Biochemist: The target is an archaeal 4a-hydroxytetrahydrobiopterin dehydratase: MMILTFGADFLSWKVIDEHHLEKNFSFEDFITALDFVNKAGQVCEEQDHHAEFILSWGSVIVKTWSHDVNSITERDYRLAEGIDGVYSNGPQR

The starting design is a 90-residue minibinder: DNNRERKVEIIPDAANKRLTIKMFVADDKGKFVQFGVITVQFLPDGNPIVTIPMKDGPADKGNQKVVRSVLDQIHKMLEARKAAYLAAQQ

The two are predicted to dock like this:
């Protein structure tokens, strides 16, 4: 069962199976979620570290792990912080 | 970057209710190299999940434009599909 979220500002990233960090972000619609994905992708490019995005109606699940070790590293925590920053400054109200 | 040729390859899989969209950019020799992939998976209830996997390779504004274009086209497809589904429920 996936961890349920309570809205736009869920407090923390979850550690899944000792493999990746995961967070569900909420939005009003697909376009707002899409805008977030594009901006979060820019953060990934700036940090030279990447995430998987799972986009649906009003929701984006973000997963990040380090492929070289197939697990979580400090790079993933740093990326998670950057992506939280995108969400905090975005149009989710 | 923005001048390099790019293409998209759409791979439908009706049996698994999935679309895979591969995105390519030409290298200096004109060989297309995949820079990304987007999948659309339809769940049993008909709801779509769009997955953009972690990608390898350097930042490229032209590639980002292709990603945005593909996502916009997916959005239009999903809206049309939703409208057709709702019409069929009568």
């Amino acid at each position: 069962m996936m961890i349920l979220t309570f809205g736009a500002d869920f407090l923390s990233w979850k550690v899944i199976d000792e493999h990746h960090l995961e967070k569900n972000f909420s939005f009003e619609d697909f376009i707002t979620a899409l805008d977030f994905v594009n901006k979060a992708g820019q953060v990934c490019e700036e940090q030279d570290h990447h995430a998987e995005f799972i986009l649906s109606w009003g929701s984006v699940i973000v997963k990040t792990w380090s492929h070289d070790v197939n697990s979580i590293t400090e790079r993933d925590y740093r990326l998670a912080e950057g992506i939280d920053g995108v969400y905090s400054n975005g149009p989710q109200r | 970057d923005n001048n390099r040729e790019r293409k998209v390859e759409i791979i439908p899989d009706a049996a698994n209710k999935r679309l895979t969209i591969k995105m390519f950019v030409a290298d200096d020799k004109g060989k297309f190299v995949q820079f990304g992939v987007i999948t659309v998976q339809f769940l049993p209830d008909g709801n779509p999940i769009v997955t953009i996997p972690m990608k390898d390779g350097p930042a490229d504004k032209g590639n980002q434009k292709v990603v945005r274009s593909v996502l916009d086209q997916i959005h239009k497809m999903l809206e049309a599909r939703k409208a057709a589904y709702l019409a069929a429920q009568q």

Structural biologist: All the structures and binding effects here are computed predictions, not measurements.

Biochemist: Does the binder edit Met54Glu favour or disfavour binding?

Structural biologist: It is predicted to disfavour binding. Met54, on the binder's fourth strand, rests against the target's His50, Ala51, Trp65 and His67. With glutamate, no reliable bound arrangement emerges, perhaps because a negative charge is unwelcome near the target's Glu52. The starting sequence remains the working design.

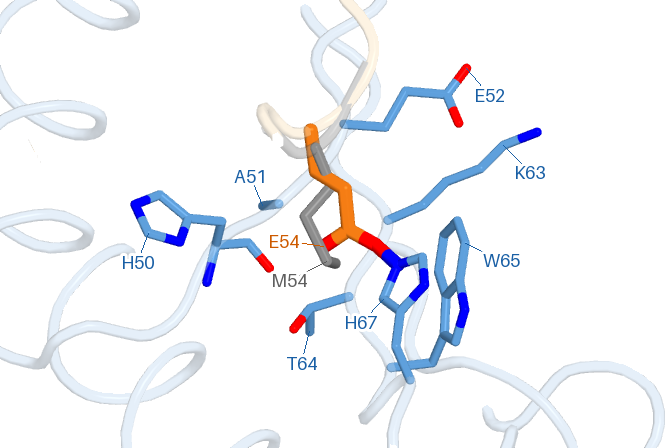
Met54Glu, with the old side chain gray, the new one orange and target residues, including His50, Glu52 and Trp65, blue. These views use one predicted model apiece and draw its polar contacts as dashes; the text follows the consensus of the predictions, so the two can differ.

Biochemist: Would you expect Pro53Arg to help the binder engage the target?

Structural biologist: Yes, it should help. On the same strand, proline only grazes the target's Ala51 and Glu52, whereas arginine lies against Glu52 and forms a salt bridge with it. The binder's Asp56 also gains hydrogen bonds to the target's His49 and the backbone of His50. These gains apparently outweigh binder Met54 losing touch with target Ala51 and Trp65. Arg53 joins the working design.

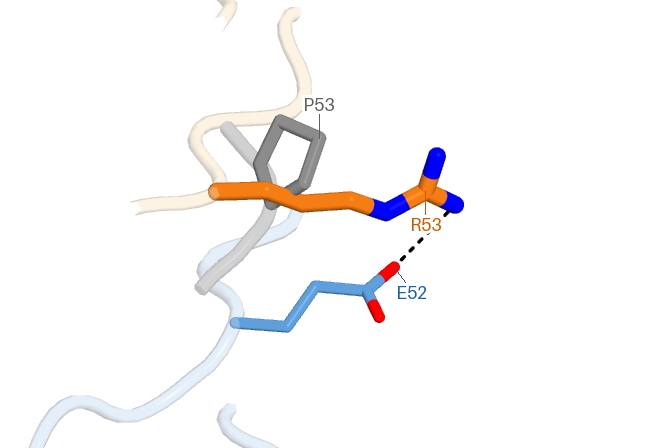
Pro53Arg beside the target's Glu52.

Biochemist: If Arg53Ile were made, would binding suffer?

Structural biologist: Yes, predicted binding suffers badly. Isoleucine cannot pair with the charge of the target's Glu52, and the binder no longer docks convincingly. Arginine stays.

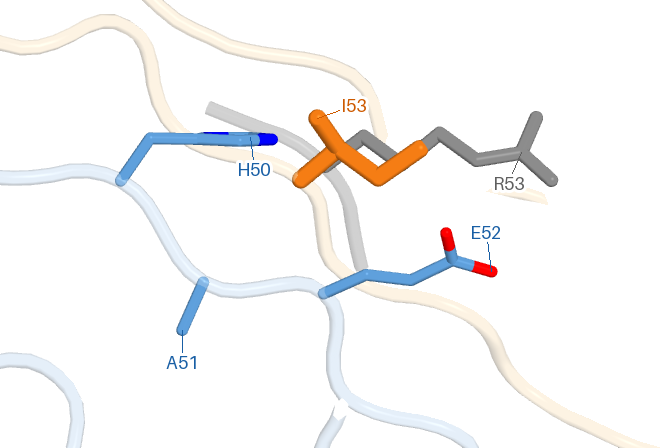
Arg53Ile with the target's His50, Ala51 and Glu52.

Biochemist: With Leu71Arg, does the binder become less sticky toward the target?

Structural biologist: Yes, far less sticky in the prediction. Leu71, on the binder's first helix, makes a hydrophobic contact with Leu34 on a target helix. A long, charged side chain probably suits that spot poorly, and the variant has no dependable placement. Leucine is kept.

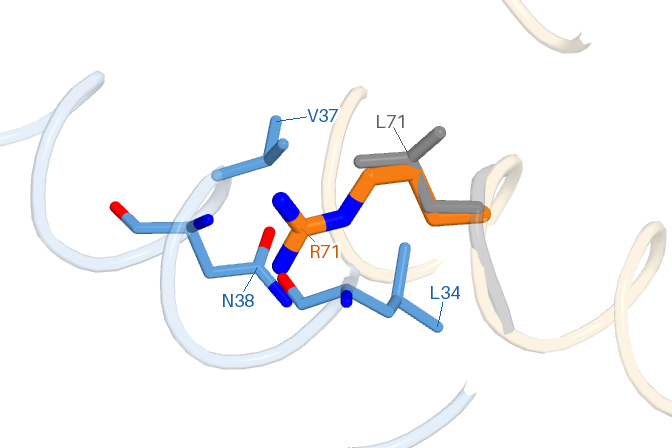
Leu71Arg laid onto the earlier design's pose, near the target's Leu34, Val37 and Asn38.

Biochemist: Rate Leu71Tyr as positive, negative or null for affinity.

Structural biologist: Strongly negative, by the prediction. Again no credible complex forms. Tyrosine is uncharged, so shape may matter too: its large, rigid ring may not fit where leucine meets the target's Leu34. The working design is unchanged.

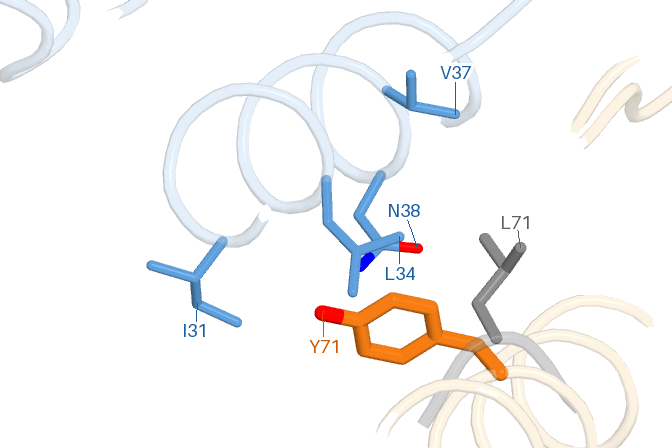
Leu71Tyr superimposed on the earlier design's pose, with the target's Ile31, Leu34, Val37 and Asn38.

Biochemist: I only have budget for variants that improve binding. Does Arg53Val qualify?

Structural biologist: It doesn't; computed binding drops steeply. Like isoleucine, valine gives up the salt bridge to the target's Glu52 and leaves the docking uncertain. The original proline docks without that bridge, so a branched, greasy group beside the acid may carry a cost of its own. Arg53 remains.

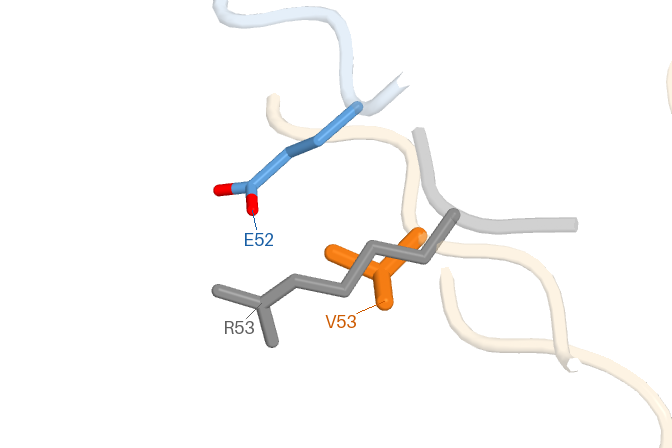
Arg53Val next to the target's Glu52.

Biochemist: Comment on whether Ile49Leu favours or disfavours binding.

Structural biologist: It disfavours binding in the model. Ile49, on the binder's fourth strand, only brushes the target's Ile54, Leu55 and Ser56, while leucine sits more closely against Ile54 and Ser56. The contacts don't explain the decline. Isoleucine stays.

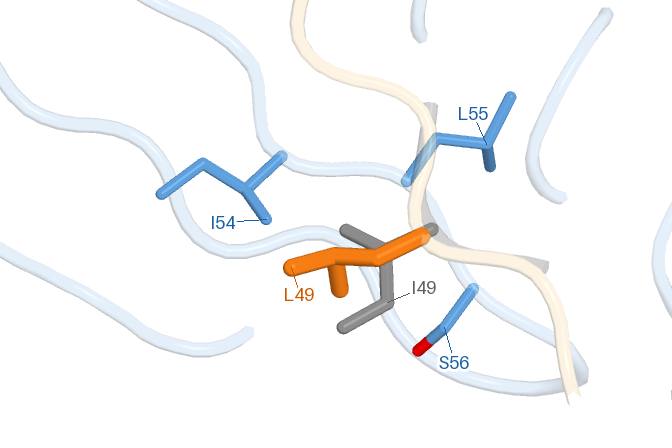
Ile49Leu alongside the target's Ile54, Leu55 and Ser56.

Biochemist: Would you expect Met54Gln to help engagement?

Structural biologist: Yes, I'd expect it to help a great deal. Both side chains lean on the target's His50, and binder Val50 even loses a contact with target Phe30, so the contacts alone don't account for the gain. Possibly a neutral amide, able to donate and accept hydrogen bonds, suits the polar surroundings of the target's His50 and Glu45. The working design now carries Arg53 and Gln54.

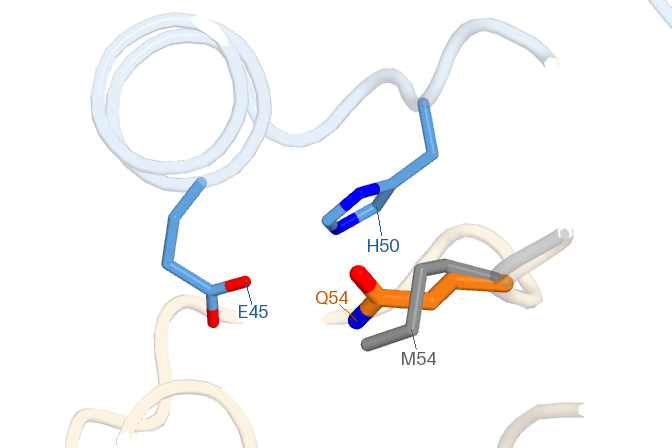
Met54Gln with the target's Glu45 and His50.

Biochemist: If Gln54Tyr were made, would binding suffer?

Structural biologist: Yes, modelled binding suffers severely. Tyrosine still meets the target's His50, but binder Asp56 loses its hold on target His49 and the His50 backbone, hydrogen bonds included. The bulky ring may displace that binder loop. New contacts from binder Val50 to target Phe30 and from binder Gln64 to target Gly41 don't compensate, so glutamine is retained.

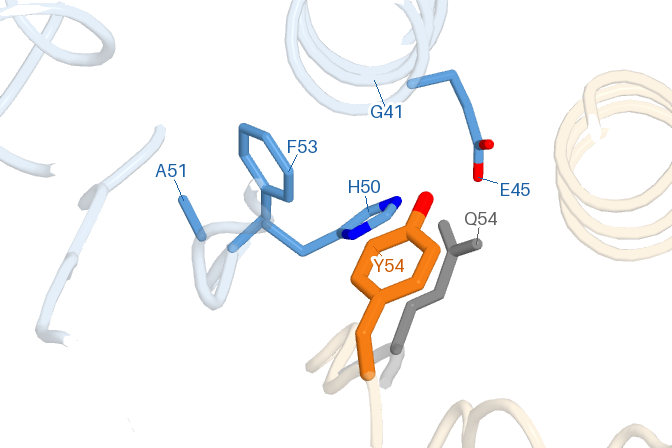
Gln54Tyr among target residues including Glu45, His50 and Phe53.

Biochemist: With Thr51Leu/Gln54Tyr, does the binder become less sticky?

Structural biologist: Yes, it is predicted to be less sticky. Thr51, on the binder's fourth strand, rests on the target's Glu52, which leucine scarcely reaches. Binder Asp56 again loses its hydrogen bonds, and binder Gln64 again picks up target Gly41. The drop is smaller than in the previous round, so leucine may soften tyrosine's effect, though the contacts don't show how. Neither edit is kept.

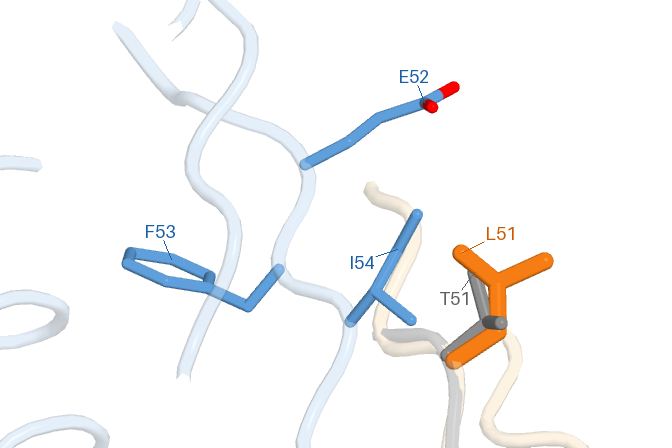
Thr51Leu across from the target's Glu52, Phe53 and Ile54.

Biochemist: How would you rate Pro48Gly/Asp60Ser for affinity: positive, negative or null?

Structural biologist: Positive, according to the prediction. At position 48 on the binder's fourth strand, proline and glycine both just skim the target's Leu55 and Ser56. In the binder's loop, Asp60 makes a backbone hydrogen bond to target Glu45, which serine hardly contacts. No new contact explains the gain. Glycine might relax the strand, or removing an acid might ease repulsion from Glu45, but their effects can't be separated. Both enter the working design.

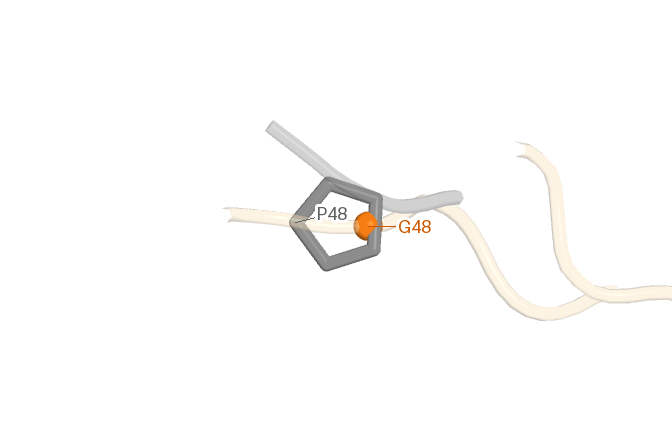
Pro48Gly, with no target residue close enough to be drawn.

Biochemist: Does Leu71Glu/Leu78Tyr earn a place in a budget reserved for better binders?

Structural biologist: It doesn't; predicted binding falls sharply. These leucines on the binder's helix cover the target's Leu34 and Phe30, respectively. With an acid and a larger ring facing that hydrophobic patch, the binder finds no convincing position. Either edit could be responsible, and both leucines stay.

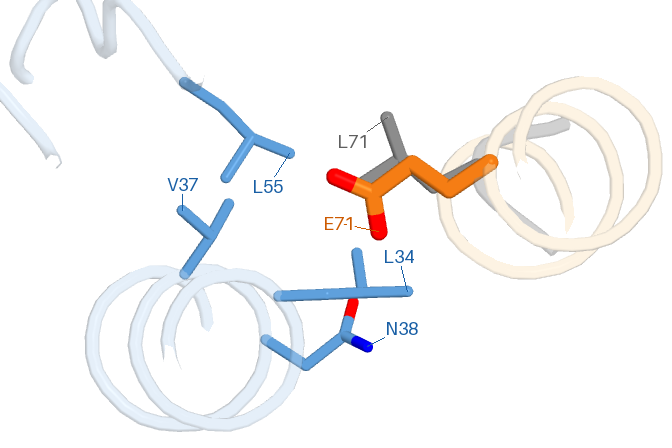
Leu71Glu overlaid on the earlier design's pose, near the target's Leu34, Val37, Asn38 and Leu55.

Biochemist: Does Val50Asn favour or disfavour binding?

Structural biologist: It heavily disfavours computed binding. The binder's Val50 pairs with the target's Leu55 through a backbone hydrogen bond and also nestles against it. Asparagine leaves no trustworthy complex, probably because its polar amide is costly to bury where the strands meet. Valine remains.

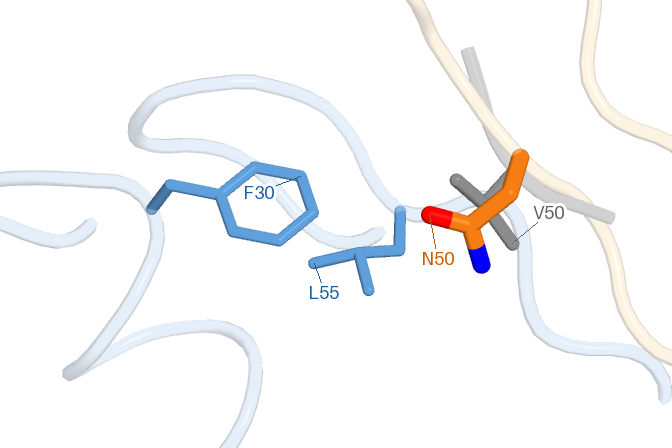
Val50Asn laid onto the earlier design's pose, with the target's Phe30 and Leu55.

Biochemist: Should His75Met help the binder engage?

Structural biologist: No, it is expected to hinder engagement. From the binder's helix, His75 touches the target's Phe30, Ile31 and Leu34. Methionine keeps Phe30 and Leu34 but loses Ile31, suggesting that the flat ring covers this patch better than a flexible, greasier chain. Histidine is kept.

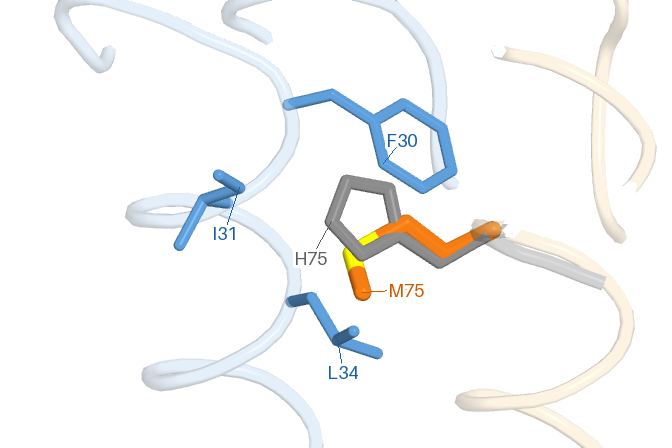
His75Met facing the target's Phe30, Ile31 and Leu34.

Biochemist: Would binding suffer with Thr51Asn/Leu71Ala?

Structural biologist: Yes, the predicted loss is large. Binder Thr51 normally meets target Glu52, and binder Leu71 meets target Leu34, but this variant can't be placed with any certainty. Alanine may be too short to fill leucine's space, although asparagine could contribute as well. Neither edit goes forward.

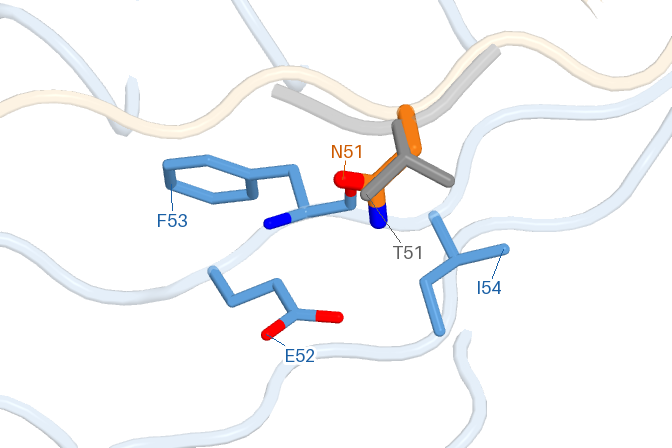
Thr51Asn superimposed on the earlier design's pose, beside the target's Glu52, Phe53 and Ile54.

Biochemist: Does Asp56Thr/Leu78Val make the binder less sticky?

Structural biologist: Yes, much less sticky as modelled. In the binder's loop, threonine touches the target's Asp48 in place of aspartate's hydrogen bonds to target His49 and His50. The salt bridge from binder Arg53 to target Glu52 also disappears. Valine at 78 still reaches the target's Phe30, so the lost polar contacts are the likelier cause, but this round doesn't isolate either edit. Both are dropped.

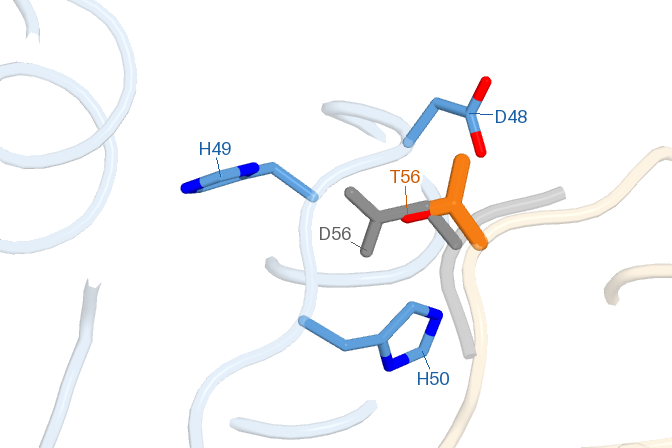
Asp56Thr by the target's Asp48, His49 and His50.

Biochemist: Is Ile52Arg positive, negative or null for affinity?

Structural biologist: Very negative, the prediction says. Ile52, on the binder's fourth strand, hydrogen-bonds backbone to backbone with the target's Phe53 and lies against it. Arginine would presumably force a long, charged group into that hydrophobic junction, and no reliable binding mode appears. Isoleucine stays.

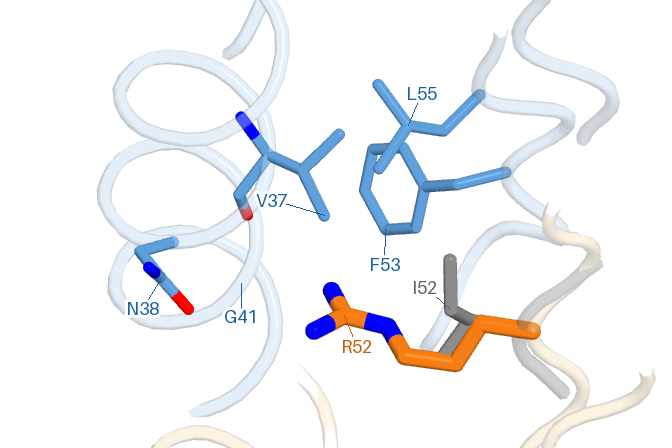
Ile52Arg overlaid on the earlier design's pose, amid target residues including Val37, Phe53 and Leu55.

Biochemist: If I pay only for improved binding, does Lys17Asp/Gln64Met qualify?

Structural biologist: It doesn't; predicted binding is about flat. Position 17, on the binder's second strand, has no lasting contact with the target with either charge. On the binder's helix, methionine at 64 touches the target's Gly41 and Glu45 just as glutamine does. The working design stays as it is.

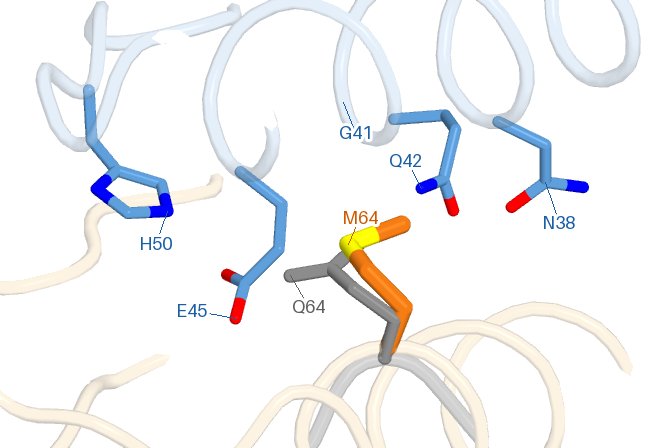
Gln64Met near target residues including Gly41, Gln42 and Glu45.

Biochemist: Comment on whether Gln54Glu/Leu71Gly favours or disfavours binding.

Structural biologist: It is predicted to disfavour binding greatly. Glutamate puts a charge where glutamine meets the target's His50, glycine removes the side chain that covers the target's Leu34, and the docking becomes unreliable. Both echo earlier losses at these positions, though their shares here are unknown. Neither is adopted.

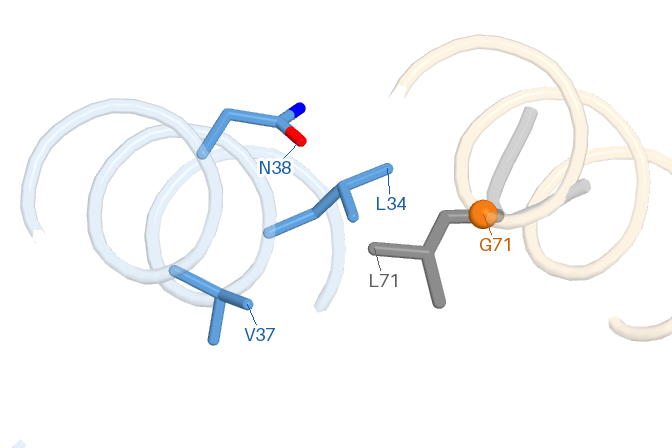
Leu71Gly laid onto the earlier design's pose, with the target's Leu34, Val37 and Asn38.

Biochemist: Which design ranks best overall?

Structural biologist: The one carrying Pro48Gly/Pro53Arg/Met54Gln/Asp60Ser. Its predicted binding is far better than the starting design's, and its interface is modelled with confidence. Its sequence is: DNNRERKVEIIPDAANKRLTIKMFVADDKGKFVQFGVITVQFLPDGNGIVTIRQKDGPASKGNQKVVRSVLDQIHKMLEARKAAYLAAQQ

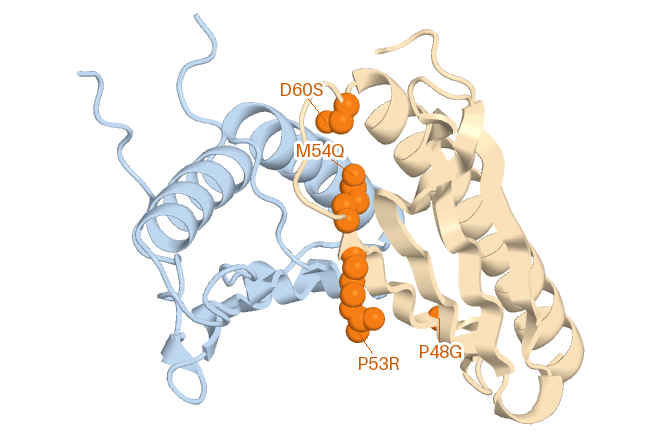
The whole final complex, with the target pale blue, the binder pale orange and the side chains that differ from the start as orange spheres.

Biochemist: So what does this target want from a binder?

Structural biologist: The predictions favour a binder strand that pairs with the target's strand, with hydrophobic Val50 and Ile52 against target Leu55 and Phe53. Beside it, the binder's helix covers the target's Phe30, Ile31 and Leu34 using Leu71, His75 and Leu78. Leucine is preferred at 71 over every alternative tried, and histidine over methionine at 75.

At the polar end, they favour a positive Arg53 opposite target Glu52, a neutral, polar Gln54 against target His50, and Asp56 hydrogen-bonding to the target's His49 and His50 backbone. The binder's Gly48 and Ser60 are supported only as a pair.

They argue against polar or charged replacements at binder positions 50, 52 and 71, a bulky ring at 54 or 71, an acid at 54, and branched hydrophobic side chains at 53. Closer contact alone, as with leucine at 49, is no guarantee of better predicted binding.